# Fitting an antibody to the helical face of a bacterial toxin

This site on a toxin from Gammaproteobacteria poses a mixed chemical problem. Its helices display leucines and aromatic rings, which favor burial, right beside acids and lysines, which need water or polar partners. An antibody Fv has to accommodate both. All structures and binding effects described here are computed predictions, and none has been measured.

Toxin sequence: MNRRYQLRQHAKDDLEQIWLYSAKQWGKAQANRYLSQLFHCLNQLADDPGLGTNREDLRPGYYSFSILQHRVFYLPNDTGIDVIAIIHQRMDVKSTNI

Starting Fv: VH: EVQLVQSGAEVKKPGASVKVSCKASGYTFTGYIDHWVRQAPGQGLEWIGGIVLEYDIAFYRRKFQGRVTMTADTSTSTVYMELSSLRSEDTAVYYCARRPLRYSRGIYWGQGTLVTVSS VL: DVQVTQSPSSLSASVGDRVTITCRSSESNSWRSLVLINSWYLHKPGKAPQLLIYEDSKRASGVPDRFSGSGSGTDFTLTISSLQPEDFATYYCQQTLFFLLTFGQGTKVEIK

Predicted complex (target, then binder):
């Protein structure tokens, strides 16, 4: 099992909505492929949490990293990362949204 | 607070179709998925499928693919499940259930609709 | 389709007993198991199912704290710490993979 990252419930909800949007736009098969790629990249980020950008401007200890068409917000920890949210890269992000 | 009210009981012959409605009353905010679940006599709960009103995307359990159609009327916050080519084993109580798409905090159930298929 | 197996299928218990029901998903070794969410329901004949536990371990509104859910991944447990007369019912786990739902076969809890 994937011990290098965990998903907060908000991030699970984000992934569900990403899948929905992708399925509406490009079909269920493409949505599944996109999520598979996203999770592959999350594994890589968990192996090297320093790849992201410090986001102290949002909250203490937060980092962000762009994966595909989305930005992942996370906290590094001793085993990898704690994924807080996954938001489309074109959306404005404020401390009240995270 | 969401309340779901389903259409009344139906008696059908084998080969016919049934269309069950489920109307949300009170608060009709978009951003839900509506599931359909049935229970045949002496059996457990069985998921049939669901529909996301906002996107008009439906998901069906493979067993029902080709016999079930789910539709929605967002202006009245009503969802429909139509099951065709009815068989005696389709006799069951059919439930609609609604949950928000964001923050899986709970689920609202309709009162159930008995569909009886008898020759 | 995900297969969900509940254990036991039935049990007999007395008021005050501790009851444990388990739920296991066939989905494993993939990112899908990371997004799997488990819920527990109580169901009595003639009534709609009643949500007890959502998001693996959170009690639904109005559910007594004798009910608890635990587990993650593919293995989940419902515990009733001290069985009450109103708790004799059939219990279902329900696993969610995004919009796909799968119910376990149910566990009937009967009075001894």
């Amino acid at each position: 099992m994937n011990r290098r990252y965990q998903l907060r419930q908000h991030a699970k909800d984000d992934l569900e909505q990403i899948w929905l949007y992708s399925a509406k736009q490009w079909g269920k098969a493409q949505a599944n492929r996109y999520l598979s790629q996203l999770f592959h990249c999350l594994n890589q980020l968990a192996d090297d949490p320093g790849l992201g950008t410090n986001r102290e401007d949002l909250r203490p200890g937060y980092y962000s990293f762009s994966i595909l068409q989305h930005r992942v917000f996370y906290l590094p920890n001793d085993t990898g990362i704690d994924v807080i949210a996954i938001i489309h890269q074109r959306m404005d992000v404020k401390s009240t949204n995270i | 607070e969401v309340q779901l009210v389903q259409s009344g009981a139906e008696v059908k012959k084998p080969g016919a179709s049934v269309k069950v409605s489920c109307k949300a009353s009170g608060y009709t905010f978009t951003g839900y998925i509506d599931h359909w679940v049935r229970q045949a006599p002496g059996q457990g709960l069985e998921w049939i499928g669901g529909i996301v009103l906002e996107y008009d995307i439906a998901f069906y359990r493979r067993k029902f693919q080709g016999r079930v159609t789910m539709t929605a009327d967002t202006s009245t916050s009503t969802v429909y499940m139509e099951l065709s080519s009815l068989r005696s084993e389709d006799t069951a109580v059919y439930y609609c259930a609604r949950r928000p798409l964001r923050y899986s905090r709970g689920i609202y159930w309709g009162q159930g609709t008995l569909v009886t298929v008898s020759s | 389709d995900v297969q969900v197996t509940q254990s036991p299928s039935s049990l007999s218990a007395s008021v005050g007993d501790r009851v444990t029901i388990t739920c296991r998903s066939s989905e494993s070794n993939s990112w899908r198991s990371l997004v799997l969410i488990n819920s527990w329901y109580l169901h009595k004949p003639g009534k709609a199912p009643q949500l007890l536990i959502y998001e693996d371990s959170k009690r639904a509104s109005g559910v007594p704290d004798r009910f608890s859910g635990s587990g993650s991944g593919t293995d989940f447990t419902l515990t009733i710490s001290s069985l009450q007369p109103e708790d004799f019912a059939t219990y279902y786990c329900q696993q969610t993979l995004f919009f796909l739902l799968t119910f376990g076969q149910g566990t009937k809890v009967e009075i001894k």

Numbering is sequential along each chain, not by an antibody scheme. Antibody residues are marked VH or VL, and residues without a chain label belong to the toxin. Each design is made from the running best and compared with it.

## CDR-L3 and CDR-H3 along the central helix

The first design combines VH Leu101 to Trp with VL Phe98 to Tyr, and predicted binding is reduced. Originally, VH Leu101 rests on toxin Leu20, while VL Phe98 lies among toxin Leu15, Glu16, Trp19 and Leu35. The variant cannot be placed reliably. Both mutations add bulk, so crowding is plausible, but neither can be blamed separately.

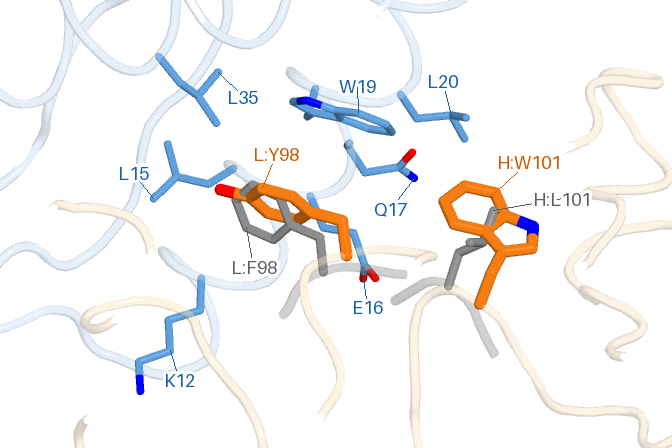
VL Phe98 to Tyr and VH Leu101 to Trp near toxin Trp19 and Leu20, with old side chains gray, new ones orange and toxin residues blue. In every panel, a dashed line is a polar contact in that particular model; the description keeps to bonds found in a majority of the models.

VH Tyr103 to Gly leaves predicted binding unchanged. The tyrosine's backbone hydrogen bonds to toxin Asp13, whereas glycine only grazes that residue. Elsewhere, VH Tyr55 gains contact with Tyr21 and VL Phe99 loses Glu16. The deleted ring appears to contribute little, and the mutation is not kept.

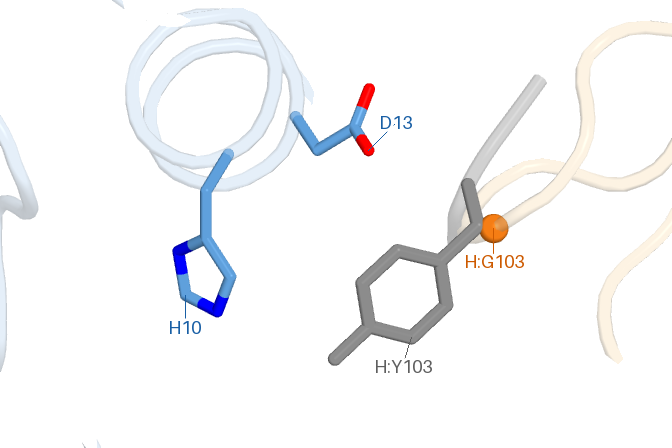
VH Tyr103 to Gly, beside toxin His10 and Asp13.

With VL Phe98 to Trp, predicted binding is reduced. Tryptophan touches the same toxin residues as phenylalanine, namely Leu15, Glu16, Trp19 and Leu35, so local contacts do not explain the result. VH Ile57 does lose Lys24, which may mean that the larger ring shifts the Fv.

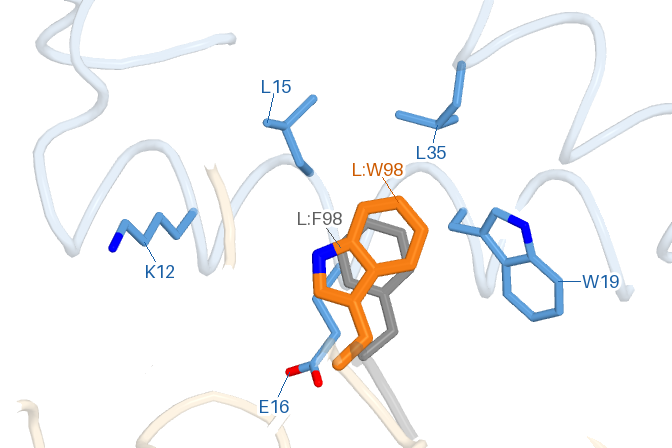
VL Phe98 to Trp, among toxin Leu15, Glu16, Trp19 and Leu35.

VL Phe98 to Arg greatly reduces predicted binding. Arginine might seem a natural partner for toxin Glu16, but no dependable bound arrangement emerges. The phenylalanine's other neighbors, Leu15, Trp19 and Leu35, are hydrophobic, and burying a flexible, charged side chain among them is probably costly.

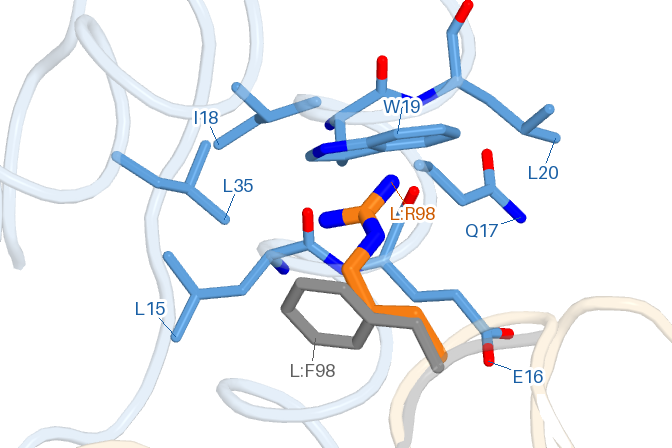
VL Phe98 to Arg, overlaid on the earlier pose near toxin Glu16 and Trp19.

## CDR-L1 and CDR-H2 on the flanks

After VL Asn38 to Ile, predicted binding is unchanged. Neither side chain holds a lasting contact with the toxin, so the added hydrophobic surface has nothing there to cover. Nearby VL Leu34 reaches toxin Arg3 without evident benefit.

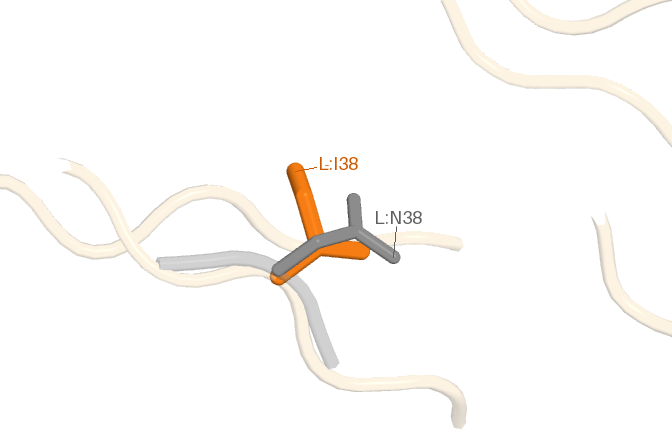
VL Asn38 to Ile, with no toxin residue close enough to draw.

Pairing VH Tyr55 to Val with VL Ser33 to Ala leaves predicted binding about the same. Valine lies against toxin Leu20 and Lys24 as tyrosine does, suggesting that a modest nonpolar group suffices here. VL position 33 has no persistent toxin contact in either form.

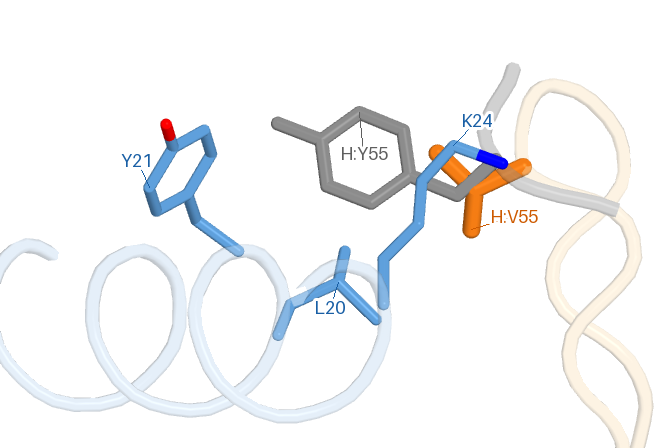
VH Tyr55 to Val, beside toxin Leu20, Tyr21 and Lys24.

## Around toxin Glu16 and Trp19

The next design changes VL Phe98 to Thr, and predicted binding is reduced. Its placement on the toxin is uncertain. Threonine is short and branched, and probably cannot replace the flat surface that phenylalanine offers to toxin Trp19 and its neighbors.

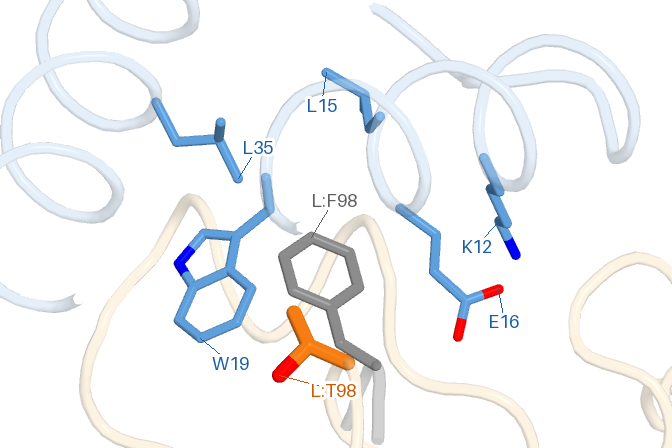
VL Phe98 to Thr, near toxin Leu15, Glu16 and Trp19.

When VH Arg99 to Leu accompanies VL Phe98 to Asn, predicted binding is greatly reduced. The first mutation removes the charge that forms a salt bridge with toxin Glu16, and the second removes the ring lying against Glu16 and Trp19. No reliable complex is predicted, and the two effects cannot be separated.

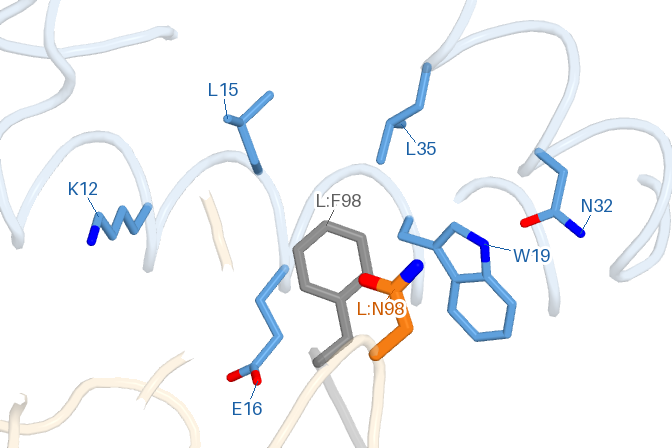
VL Phe98 to Asn, overlaid on the earlier pose near toxin Glu16, Trp19 and Leu35.

VL Phe99 to Lys reduces predicted binding. Phenylalanine covers toxin Glu16, Trp19 and Leu20. Lysine keeps Glu16 and Leu20 and adds a salt bridge to Glu16, but gives up Trp19, while VH Val52 comes away from Leu20. A new charge pair must pay for shedding water, and this one apparently does not make up for the lost packing.

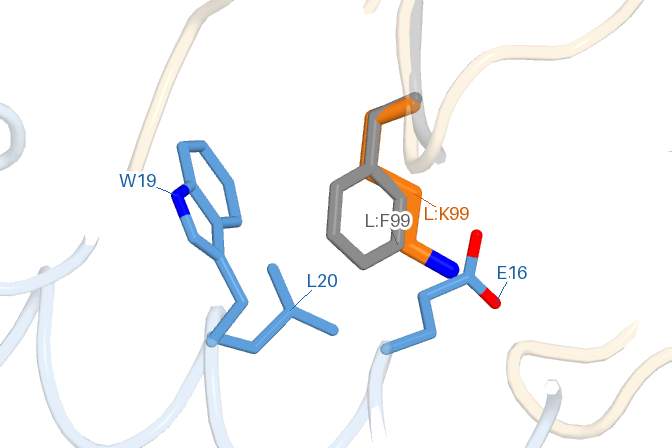
VL Phe99 to Lys, beside toxin Glu16, Trp19 and Leu20.

## The surfaces beneath CDR-L1 and CDR-H2

With VH Ser104 to Thr and VL Leu34 to Phe together, predicted binding is unchanged. The serine only brushes toxin Asp13, and threonine makes no stable contact. Phenylalanine meets Tyr5 on a toxin strand just as leucine does, so the ring finds no new partner.

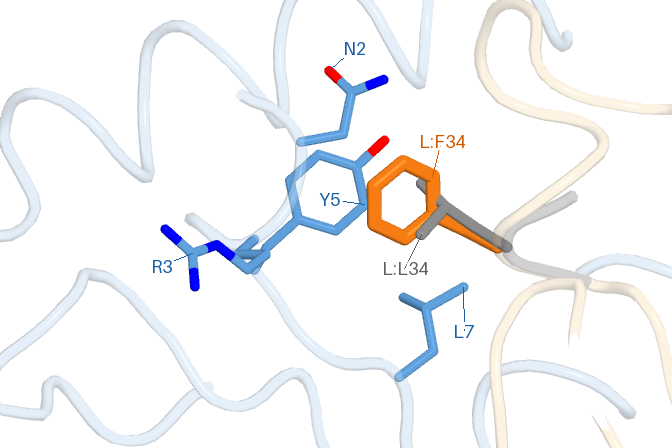
VL Leu34 to Phe, near toxin Arg3, Tyr5 and Leu7.

For VH Tyr55 to Asn, predicted binding is reduced. Asparagine keeps the contact with toxin Lys24 but loses Leu20. Since valine retains both, the likely requirement is nonpolar surface against that leucine, which a small amide supplies poorly. The starting Fv is still the running best.

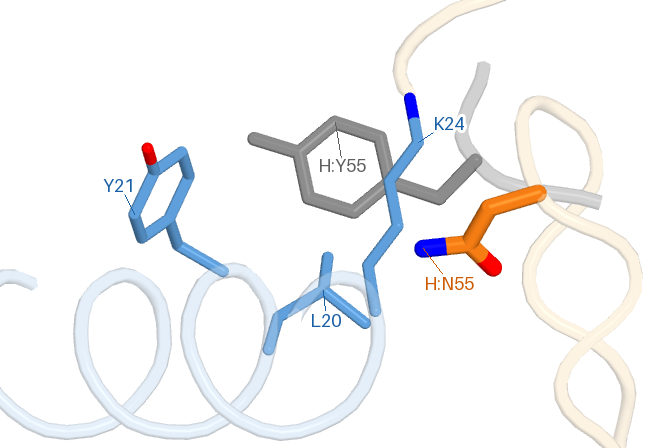
VH Tyr55 to Asn, beside toxin Leu20, Tyr21 and Lys24.

Combining VL Val35 to Leu with VL Ile37 to Gln improves predicted binding. Valine scarcely reaches toxin Lys12, Leu15 and Phe39, whereas the longer leucine settles against them. Glutamine trades the isoleucine's packing on Lys12 for glancing contact with Gln9 and Lys12. Elsewhere, VH Phe59 gains Leu20, VL Phe98 loses Leu15, and VH Ala58 loses its backbone hydrogen bond to Lys28.

Better filling by leucine is a plausible cause, although neither mutation is tested alone. Both are carried forward in the new running best.

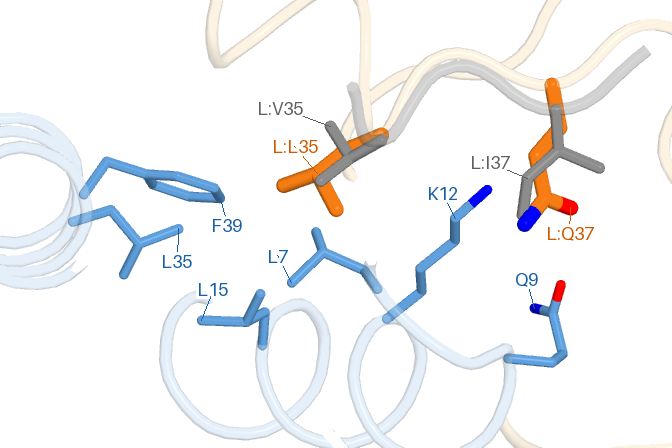
VL Val35 to Leu and VL Ile37 to Gln, near toxin Gln9, Lys12, Leu15 and Phe39.

## The rim, from toxin Asp13 to Lys28

On this background, VH Tyr103 to Gly leaves predicted binding unchanged. Here the tyrosine only skims toxin Asp13, and it is glycine that makes the backbone hydrogen bond. Such a bond needs no particular side chain, which may explain the tolerance.

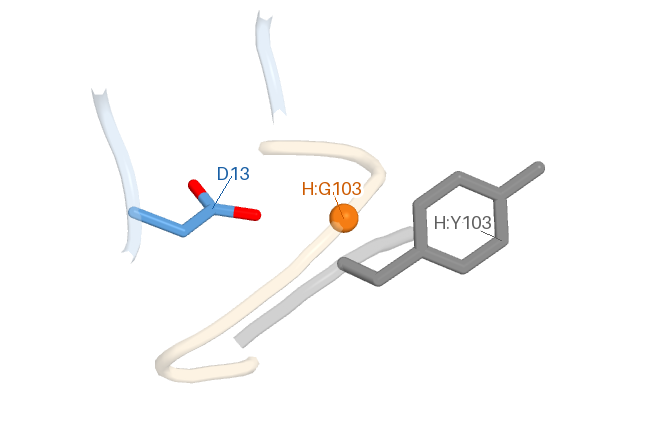
VH Tyr103 to Gly, beside toxin Asp13.

VL Leu97 to Val makes no appreciable difference to predicted binding. Neither residue steadily engages the toxin, but other contacts shift. For example, VL Gln37 gains a hydrogen bond to Gln9, toxin Leu15 passes from VL Leu35 to VL Phe98, and VH Phe59 loses Leu20 and Lys28. The gains and losses may cancel.

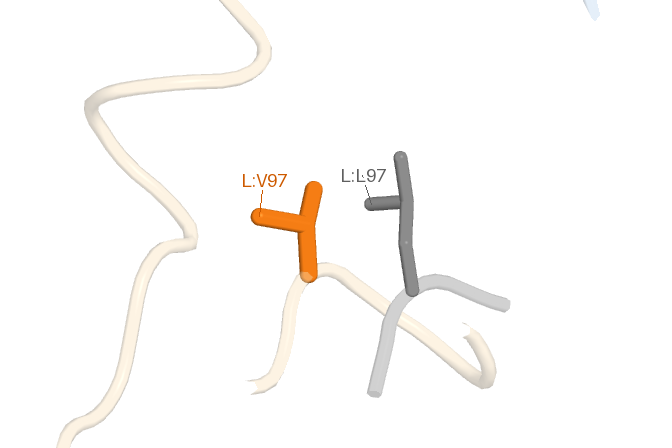
VL Leu97 to Val, with no toxin residue near enough to show.

A design with VH Phe59 to Ser and VH Arg105 to Tyr shows unchanged predicted binding. Serine replaces packing against toxin Trp19, Leu20 and Lys28 with a hydrogen bond to Lys28. Tyrosine gives up the arginine's salt bridges to Asp13 and Glu16. Neighbors may compensate, as VH Ile57 reaches Leu20 and the VH Ala58 backbone bonds to Lys28 again. None of these rim mutations is kept.

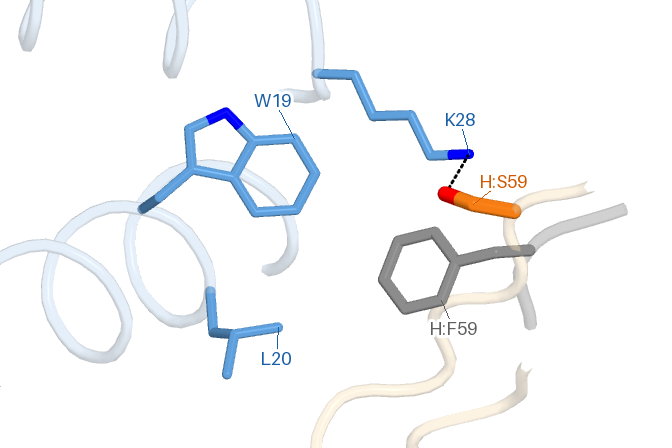
VH Phe59 to Ser, near toxin Trp19, Leu20 and Lys28.

## Rings facing the toxin helices

With VL Phe99 to His, predicted binding is improved. Histidine keeps the contact with toxin Trp19 while letting go of Glu16 and Leu20. Across the interface, VH Asp56 gains a salt bridge and a backbone hydrogen bond to Lys24. Unlike lysine, histidine brings polarity while keeping a ring against Trp19, which may let the Fv sit more favorably. This design becomes the running best.

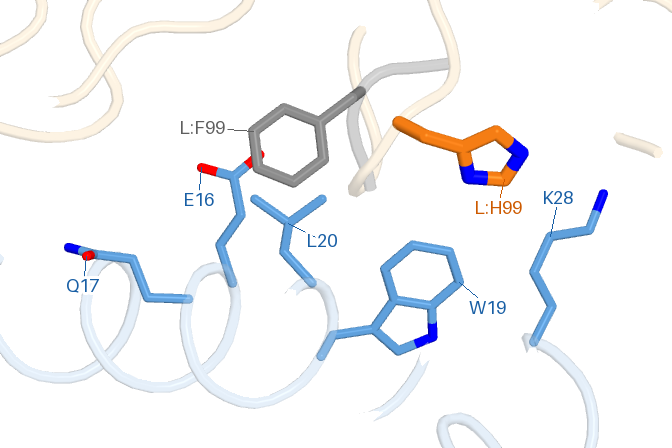
VL Phe99 to His, beside toxin Glu16, Trp19 and Leu20.

VH Tyr55 to Ser together with VL Trp31 to Met greatly reduces predicted binding. In the running best, the tyrosine hydrogen bonds to toxin Gln17 and lies against Leu20 and Tyr21. The tryptophan covers toxin Leu35, Ser36 and Phe39 and hydrogen bonds to Ser36. The variant has no trustworthy bound structure. Removing both rings probably loosens both flanks, though each one's share is unknown, and neither mutation is kept.

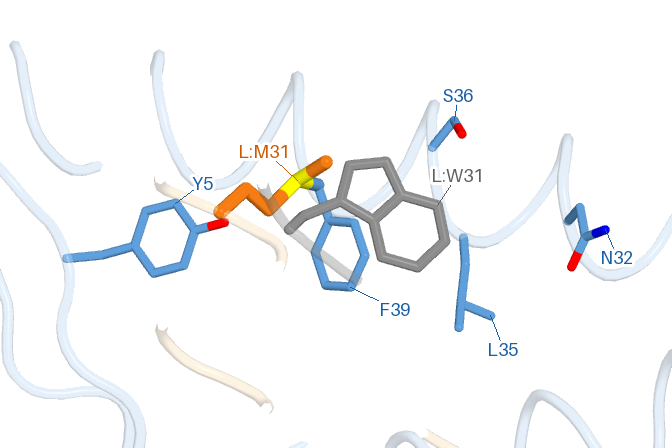
VL Trp31 to Met, near toxin Leu35, Ser36 and Phe39.

Changing VL Phe98 to His improves predicted binding. Histidine preserves the packing against toxin Glu16 and Trp19, loses toxin Leu35, and adds side-chain and backbone hydrogen bonds to Glu16. Elsewhere, VH Arg102 bonds to Gln17, and VL Ser30 and VL Leu34 engage Arg3. VH Arg99 loses its salt bridge to Glu16, and VL Arg32 its hydrogen bond to Asn32.

This position seems to suit a compact, flat ring, and histidine offers one that can also partner the neighboring acid. The mutation is carried forward.

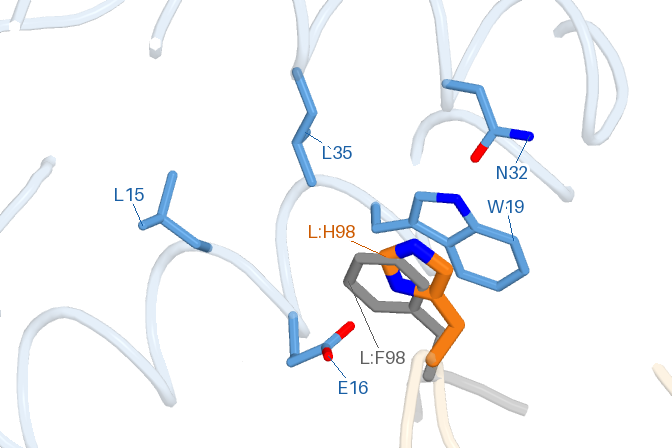
VL Phe98 to His, among toxin Leu15, Glu16, Trp19 and Leu35.

## The whole interface

The best design overall carries VL Val35 to Leu, VL Ile37 to Gln, VL Phe98 to His and VL Phe99 to His, with VH unaltered. Its predicted binding is greatly improved over the start, and its interface is modelled with confidence.

Final Fv: VH: EVQLVQSGAEVKKPGASVKVSCKASGYTFTGYIDHWVRQAPGQGLEWIGGIVLEYDIAFYRRKFQGRVTMTADTSTSTVYMELSSLRSEDTAVYYCARRPLRYSRGIYWGQGTLVTVSS VL: DVQVTQSPSSLSASVGDRVTITCRSSESNSWRSLLLQNSWYLHKPGKAPQLLIYEDSKRASGVPDRFSGSGSGTDFTLTISSLQPEDFATYYCQQTLHHLLTFGQGTKVEIK

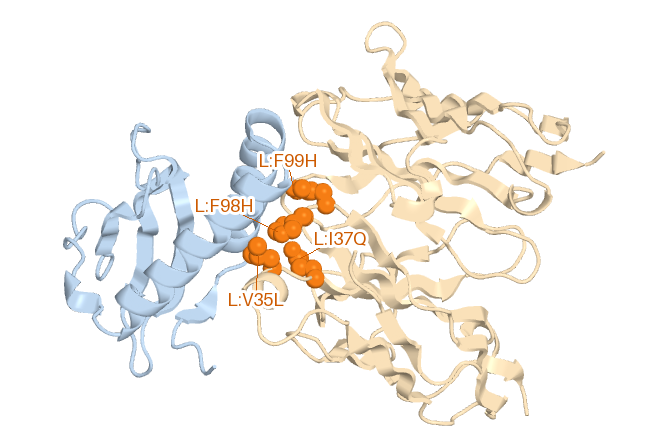
The final complex, with the toxin pale blue, the Fv pale orange and side chains that differ from the start as orange spheres.

The predictions favor compact rings at VL positions 98 and 99, with histidine preferred among the residues tried. In the final model, both lie against toxin Glu16 and Trp19 and hydrogen bond to Glu16, with VL His99 reaching its backbone. In CDR-L1, they favor VL Leu35 against toxin Lys12, Leu15 and Phe39, paired with VL Gln37, which bonds to Gln9.

On the flanks, they favor nonpolar surface at VH position 55 against toxin Leu20, and probably the broad ring of VL Trp31, though that is never changed alone. VH Asp56 and VH Arg102 supply modelled salt bridges to Lys24 and Asp14, but neither is tested by mutation.

The predictions argue against an oversized ring, a short polar side chain or arginine at VL position 98, lysine at VL position 99, and small polar residues at VH position 55. Mutations at the rim change little. At the center, polar groups appear to help when they come on a ring that keeps toxin Trp19 covered.